The starting design is a helical minibinder of 92 residues, modelled against a YHS domain-containing protein from Actinomycetes, possibly a single domain of it. It lays its second and third helices across a largely hydrophobic surface.

Target sequence: MAAPEFDGKCAFALSLGPASKAPAGKPEHALEIDGKTYYFSGAVPKFLFRLIPGSRERADRRWTAG

Starting binder sequence: MPENFESMSDDELEALLFRYVARFNEAVAAKDKSPEAKRLAEAIIEIRELLFERPIAKHGDDLSADMIKAAREDLEEAFEEMLRRYREALNS

On the binder's helix 2, Leu51, Phe52, Pro55 and His59 cover the target's Val44, Phe47, Leu48, Leu51 and Ile52, while Arg48 hydrogen-bonds to the backbone of target Leu51. The binder's loop residue Leu63 meets target Phe12 and Pro45. On helix 3, Met67, Ala70 and Ala71 gather around target Leu16, and Ala78 rests on target Pro53. Salt bridges join binder Glu14, in helix 1, to target Arg50, and binder Asp74 to target Arg58. Every structure and every effect on binding here is a computed estimate, not a measurement.

From what the model says, p.Ala71Ile with p.Asp74Lys likely diminishes binding greatly. No reliable pose emerges, so the explanation rests on the old contacts. Isoleucine may be too bulky where binder Ala71 fits against target Leu16, and lysine puts a positive charge where Asp74 pairs with target Arg58. Either could suffice, and the starting design remains the running best.

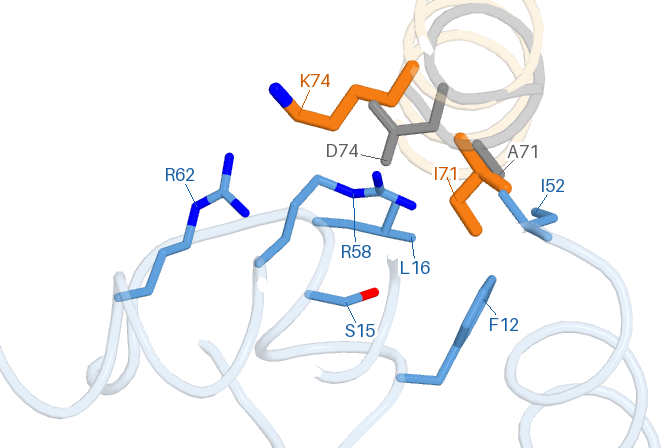
Changes p.Ala71Ile and p.Asp74Lys are laid onto the earlier pose near target Leu16 and Arg58, with old side chains gray, new ones orange and target residues blue. Here and below, any dashes link polar atoms that lie close in one sampled model; the text follows the consensus of the predictions, so the two can differ.

The variant carrying p.Leu51Asp and p.Leu75Met is predicted to perform far worse than the running best. Binder Asp51 still lies against target Phe47 and Leu51, but places a charge on a greasy surface, which is probably costly. On helix 3, Met75 reaches target Ile52, which the leucine only grazes. The binder also shifts, and its Arg48 loses both the backbone hydrogen bond and its packing on target Leu51 and Pro53.

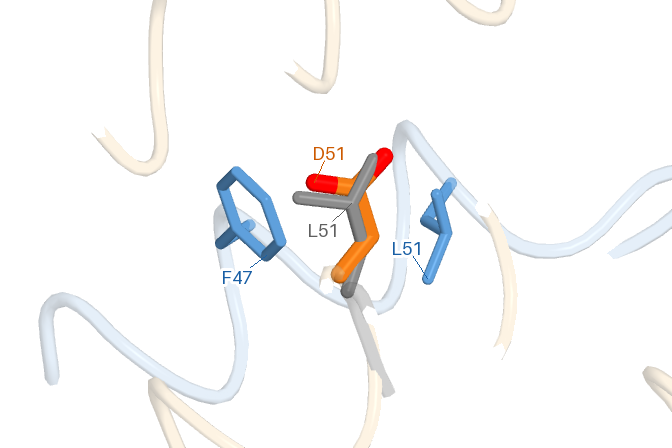
Change p.Leu51Asp is shown with target Phe47 and Leu51.

With p.Glu14Ala and p.Leu75Val, the binder is expected to hold the target much more loosely. The model cannot place it with confidence. Alanine cannot form the salt bridge to target Arg50, and valine shortens a side chain already at the limit of its reach toward target Ile52 and Pro53. The missing charge is a plausible cause, though the changes are not separated.

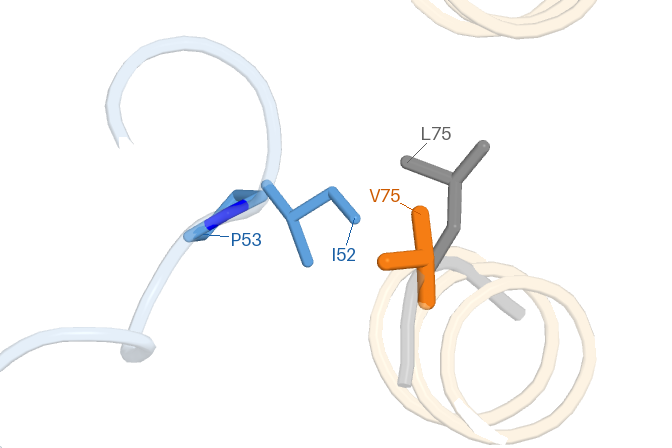
Change p.Leu75Val is laid onto the earlier pose beside target Ile52 and Pro53.

Taken as a pair, p.Phe52Val and p.Ala70Gly appear to disfavor predicted binding strongly, and no dependable complex is obtained. Both remove nonpolar material. Valine is unlikely to fill the space of the binder's ring against target Leu48 and Ile52, while glycine gives up the methyl group on target Leu16 and tends to loosen a helix.

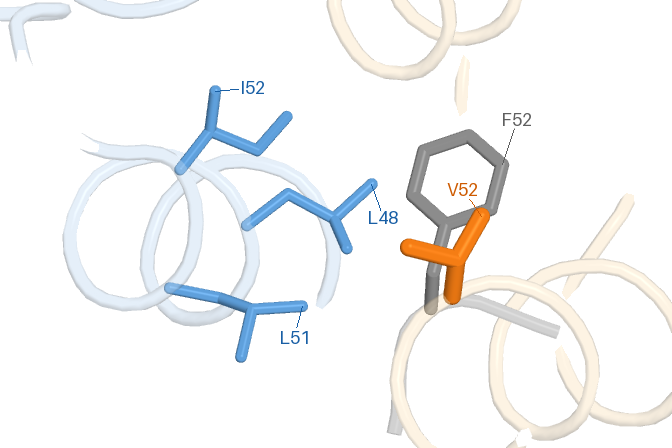
Change p.Phe52Val is laid onto the earlier pose among target Leu48, Leu51 and Ile52.

It seems from the model that p.Leu51Tyr and p.Asp62Arg, placed in the running best, are highly unfavorable to binding. The pose is left uncertain. Tyrosine brings a rigid ring and a hydroxyl to where leucine fits against target Phe47 and Leu51, and may crowd them. Arginine reverses the charge at the end of helix 2, where binder Asp62 merely brushes target Val44.

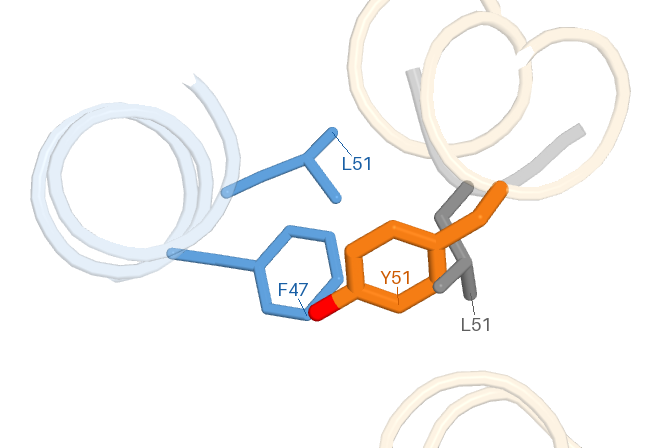
Change p.Leu51Tyr is laid onto the earlier pose next to target Phe47 and Leu51.

For p.Leu63Phe with p.Ala70Leu, the predicted result is a large loss of affinity, with no trustworthy pose. Both changes enlarge side chains already in contact: binder Leu63 with target Phe12 and Pro45, and binder Ala70 with target Leu16. Extra hydrophobic bulk helps only where there is room, and one or both sites may lack it.

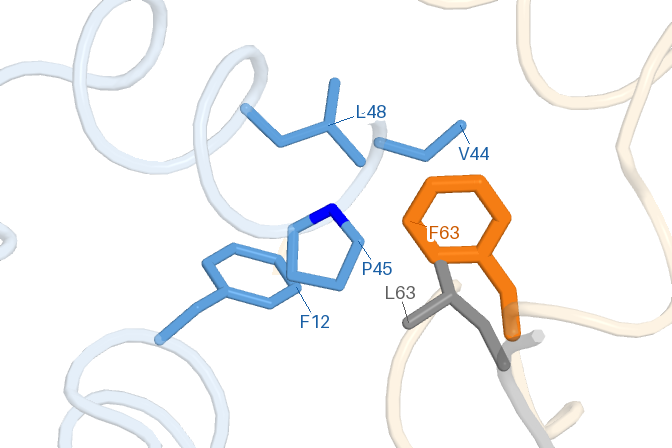
Change p.Leu63Phe is laid onto the earlier pose near target Phe12, Val44, Pro45 and Leu48.

According to the model, p.Pro55Val with p.Ala78Ser likely enhances binding. Binder Val55 keeps the proline's contact with target Phe47, though not with Val44, and Ser78 stays on target Pro53. Binder Glu14 now also packs on target Phe47, and Leu75 on target Ile52. In exchange, binder Phe52, Leu63 and Ala71 lose their hold on target Ile52, Phe12 and Leu16, respectively. Replacing proline restores a backbone amide and may let helix 2 settle, but neither change can be credited alone. Both are carried into the new running best.

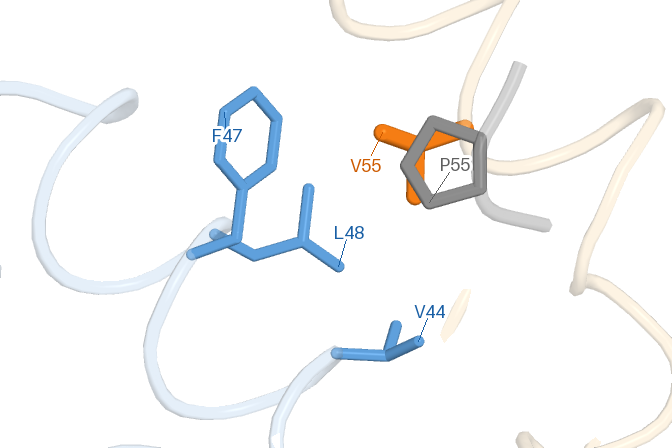
Change p.Pro55Val is shown with target Val44, Phe47 and Leu48.

Against the target, the p.Val55Ile and p.Leu75Met variant is computed to fare far worse than the running best. Its position on the target is unresolved. Isoleucine adds just one carbon to the side chain facing target Phe47, and methionine puts a longer, more flexible chain where leucine now meets target Ile52. These sites may fit tightly, although the old contacts hardly explain so large an effect.

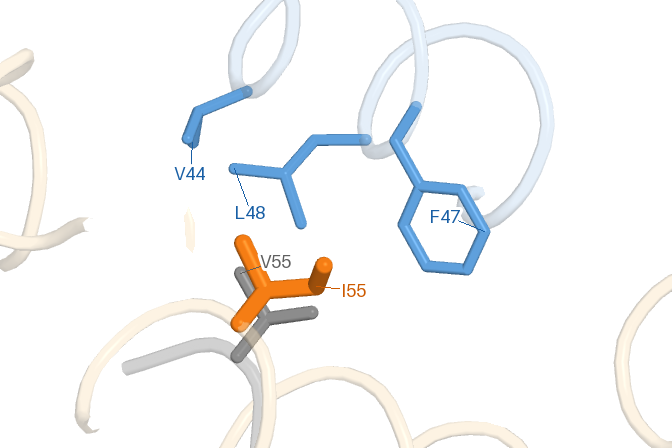
Change p.Val55Ile is shown near target Val44, Phe47 and Leu48.

Given p.Glu49Lys and p.Asp62Gln, the binder is predicted to grip the target more tightly. Both lie in helix 2. Position 49 has no lasting target contact before or after, and Gln62 only skims target Val44, as the aspartate does. Elsewhere, binder Phe52 regains target Ile52. Removing two negative charges may help the helix or its seating, but the local contacts do not account for the gain. This variant becomes the running best.

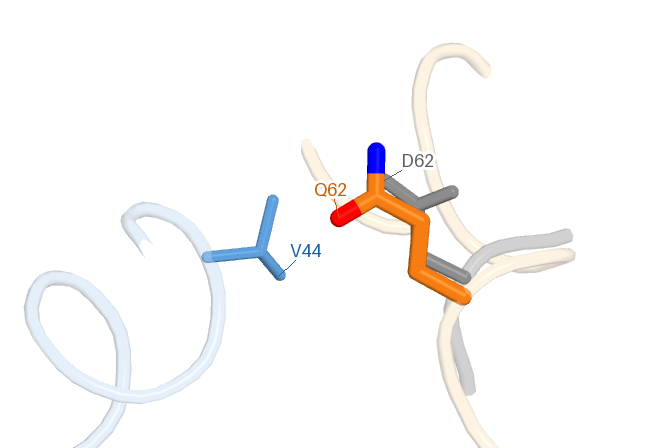
Change p.Asp62Gln is shown beside target Val44.

Together, p.Glu14Thr and p.Leu51Met appear in the model to weigh heavily against binding. Binder Met51 touches target Phe47 as well as Leu51, whereas leucine in the running best touches only the latter. Thr14, however, is out of steady contact, forfeiting both the packing on target Phe47 and the salt bridge to Arg50. Broader nonpolar contact apparently does not repay that loss, and methionine may carry a cost of its own.

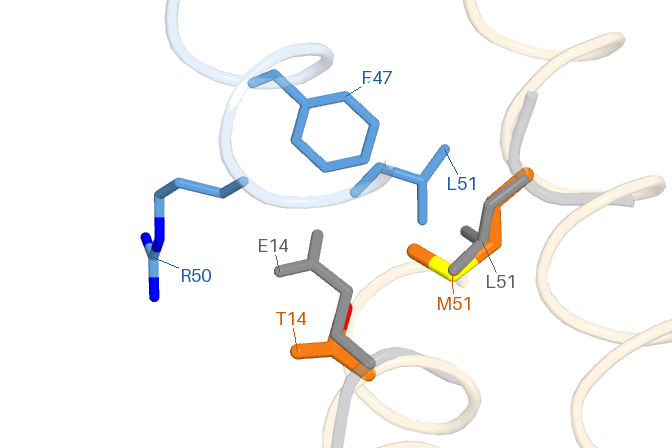
Changes p.Leu51Met and p.Glu14Thr are shown with target Phe47, Arg50 and Leu51.

Placed in the running best, p.Lys69Ala and p.Ala70Lys seem inconsequential for predicted binding. The pair moves a lysine one step along helix 3. Position 69 stays clear of the target, and Lys70 only glances off target Leu16, where alanine packs. A flexible chain can presumably turn its charge toward solvent here. The running best is unchanged.

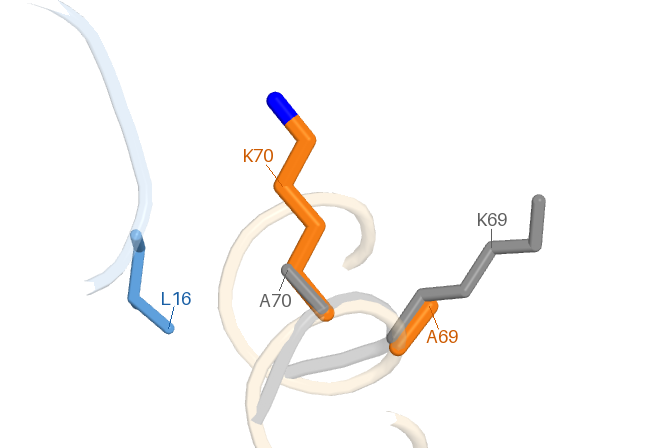
Changes p.Ala70Lys and p.Lys69Ala are shown near target Leu16.

Combining p.Ala70Lys with p.Met82Glu gives a predicted loss of affinity. This time binder Lys70 does pack on target Leu16, and position 82 has no steady contact as either residue, so the contacts offer no explanation. Since Lys70 is tolerated in the preceding variant, suspicion falls on Glu82, which might disturb the binder's own packing, or on having Lys69 and Lys70 side by side.

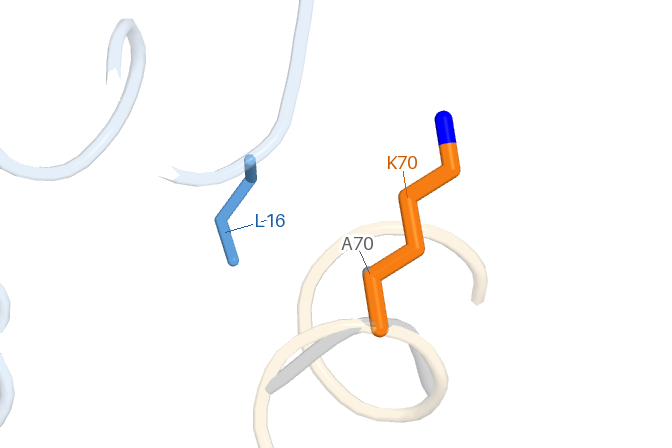
Change p.Ala70Lys is shown with target Leu16.

By the model's account, p.Glu14Thr with p.Leu51Phe likely weakens binding severely, and no credible pose is found. Threonine again removes the partner of target Arg50. The same threonine still allows a pose when paired with Met51, which suggests that a stiff ring is harder to accommodate beside target Leu51 than a flexible chain.

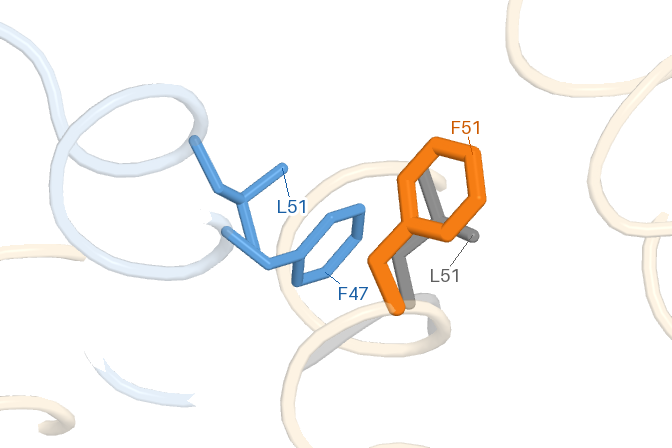
Change p.Leu51Phe is laid onto the earlier pose beside target Phe47 and Leu51.

The p.Glu14Met and p.Phe52Tyr variant falls far below the running best in prediction, without a settled placement. Methionine could mimic the glutamate's packing on target Phe47 but cannot pair with Arg50. Tyrosine adds a hydroxyl to a ring lying among target Leu48, Leu51 and Ile52, where it may find no hydrogen-bond partner.

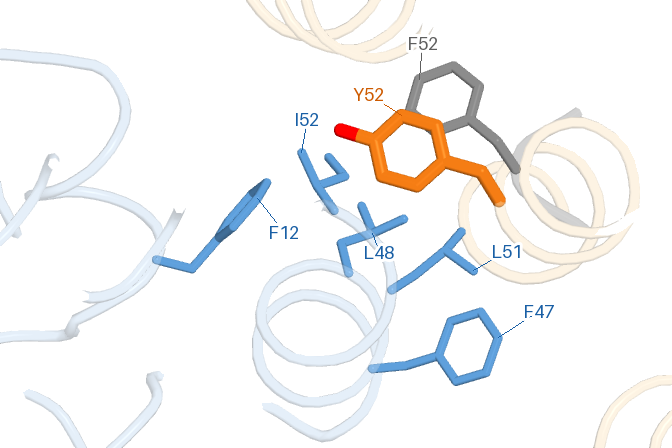
Change p.Phe52Tyr is laid onto the earlier pose among target Phe12, Phe47, Leu48, Leu51 and Ile52.

With p.Glu14Leu and p.Leu51Met, modelled binding is much looser. Binder Leu14 packs on target Ala43 and Phe47, but the salt bridge is gone. Met51 leaves target Leu51 for Val44 and Phe47, and binder Phe52 also loses target Leu51. New hydrophobic contacts seem a poor trade for the charge pair and the original fit.

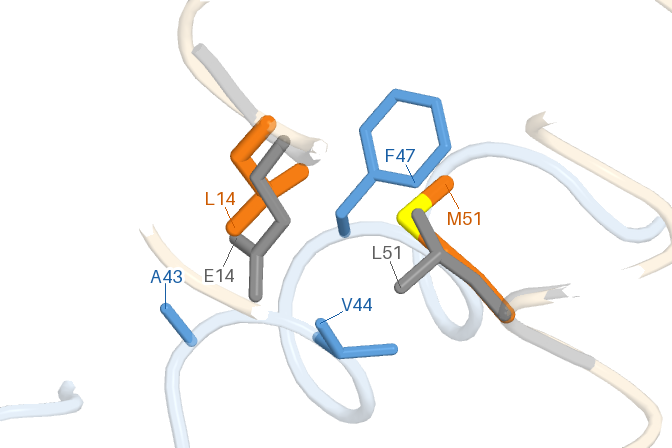
Changes p.Leu51Met and p.Glu14Leu are shown near target Ala43, Val44 and Phe47, with the old binder laid onto the new pose.

Taken together, p.Glu14Gln and p.Leu63Tyr appear to disfavor predicted binding sharply. Glutamine has the glutamate's shape without its charge, and only brushes target Ala43, Val44 and Phe47. Tyr63 packs on target Phe12, Ala13 and Leu16, replacing the leucine's light contacts. The binder slides, bringing its Asp10 and Leu51 onto target Val44 and its Leu17 onto Phe47. Binder Arg48 loses its hydrogen bond and its contact with target Pro53, and the two Leu51 residues part. The lost charge, the larger ring or both could drive the shift.

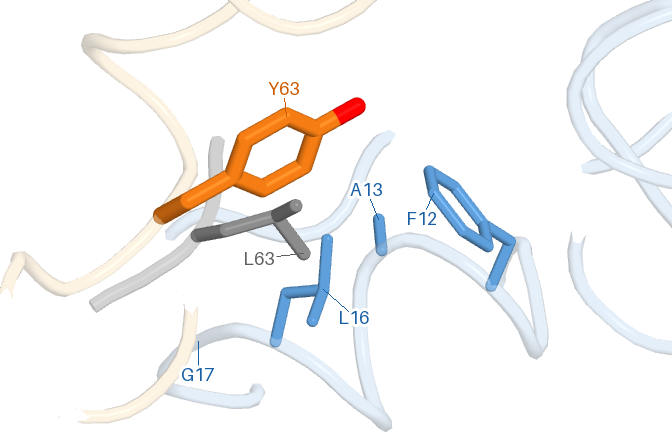
Change p.Leu63Tyr is shown near target Phe12, Ala13, Leu16 and Gly17, with the old binder laid onto the new pose.

The best design overall carries p.Glu49Lys, p.Pro55Val, p.Asp62Gln and p.Ala78Ser. It is predicted to bind far better than the starting design, with a confidently modelled interface.

Final binder sequence: MPENFESMSDDELEALLFRYVARFNEAVAAKDKSPEAKRLAEAIIEIRKLLFERVIAKHGDQLSADMIKAAREDLEESFEEMLRRYREALNS

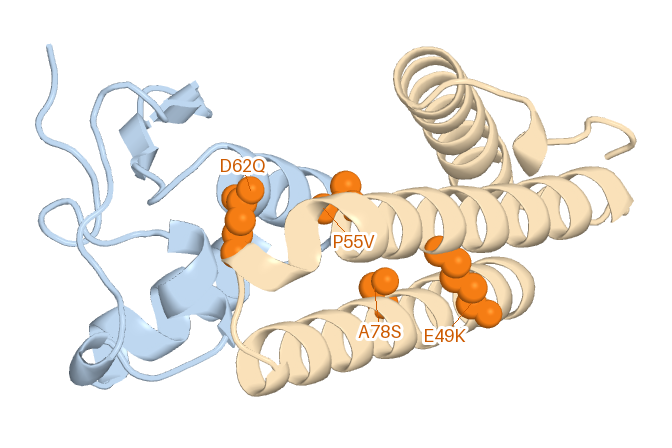
The whole final complex has the target in pale blue, the binder in pale orange and the side chains that differ from the start as orange spheres.

Because every variant pairs two changes, the preferences at single positions are inferences. The predictions favor a closely fitted nonpolar centre: binder Leu51 on target Leu51, Phe52 among target Leu48, Leu51 and Ile52, and Val55 on target Phe47 and Leu48, with His59 covering target Val44. Along helix 3 they favor Met67 on target Phe12 and Leu16, small residues at 70 and 71 beside Leu16, leucine at 75 on target Ile52 and serine at 78 on Pro53, although position 70 can tolerate lysine.

Around this centre they favor acids at binder positions 14 and 74, facing target Arg50 and Arg58, and Arg48 bonded to the backbone of target Leu51. Every variant that replaces Glu14 is predicted to be far worse. Best avoided are losing those charge pairs, putting a charge or a ring at binder position 51, enlarging Leu63 to an aromatic residue, and resizing Phe52 or Leu75. The predicted gains come instead with replacing a helical proline and with modest polar changes at the margins of the interface.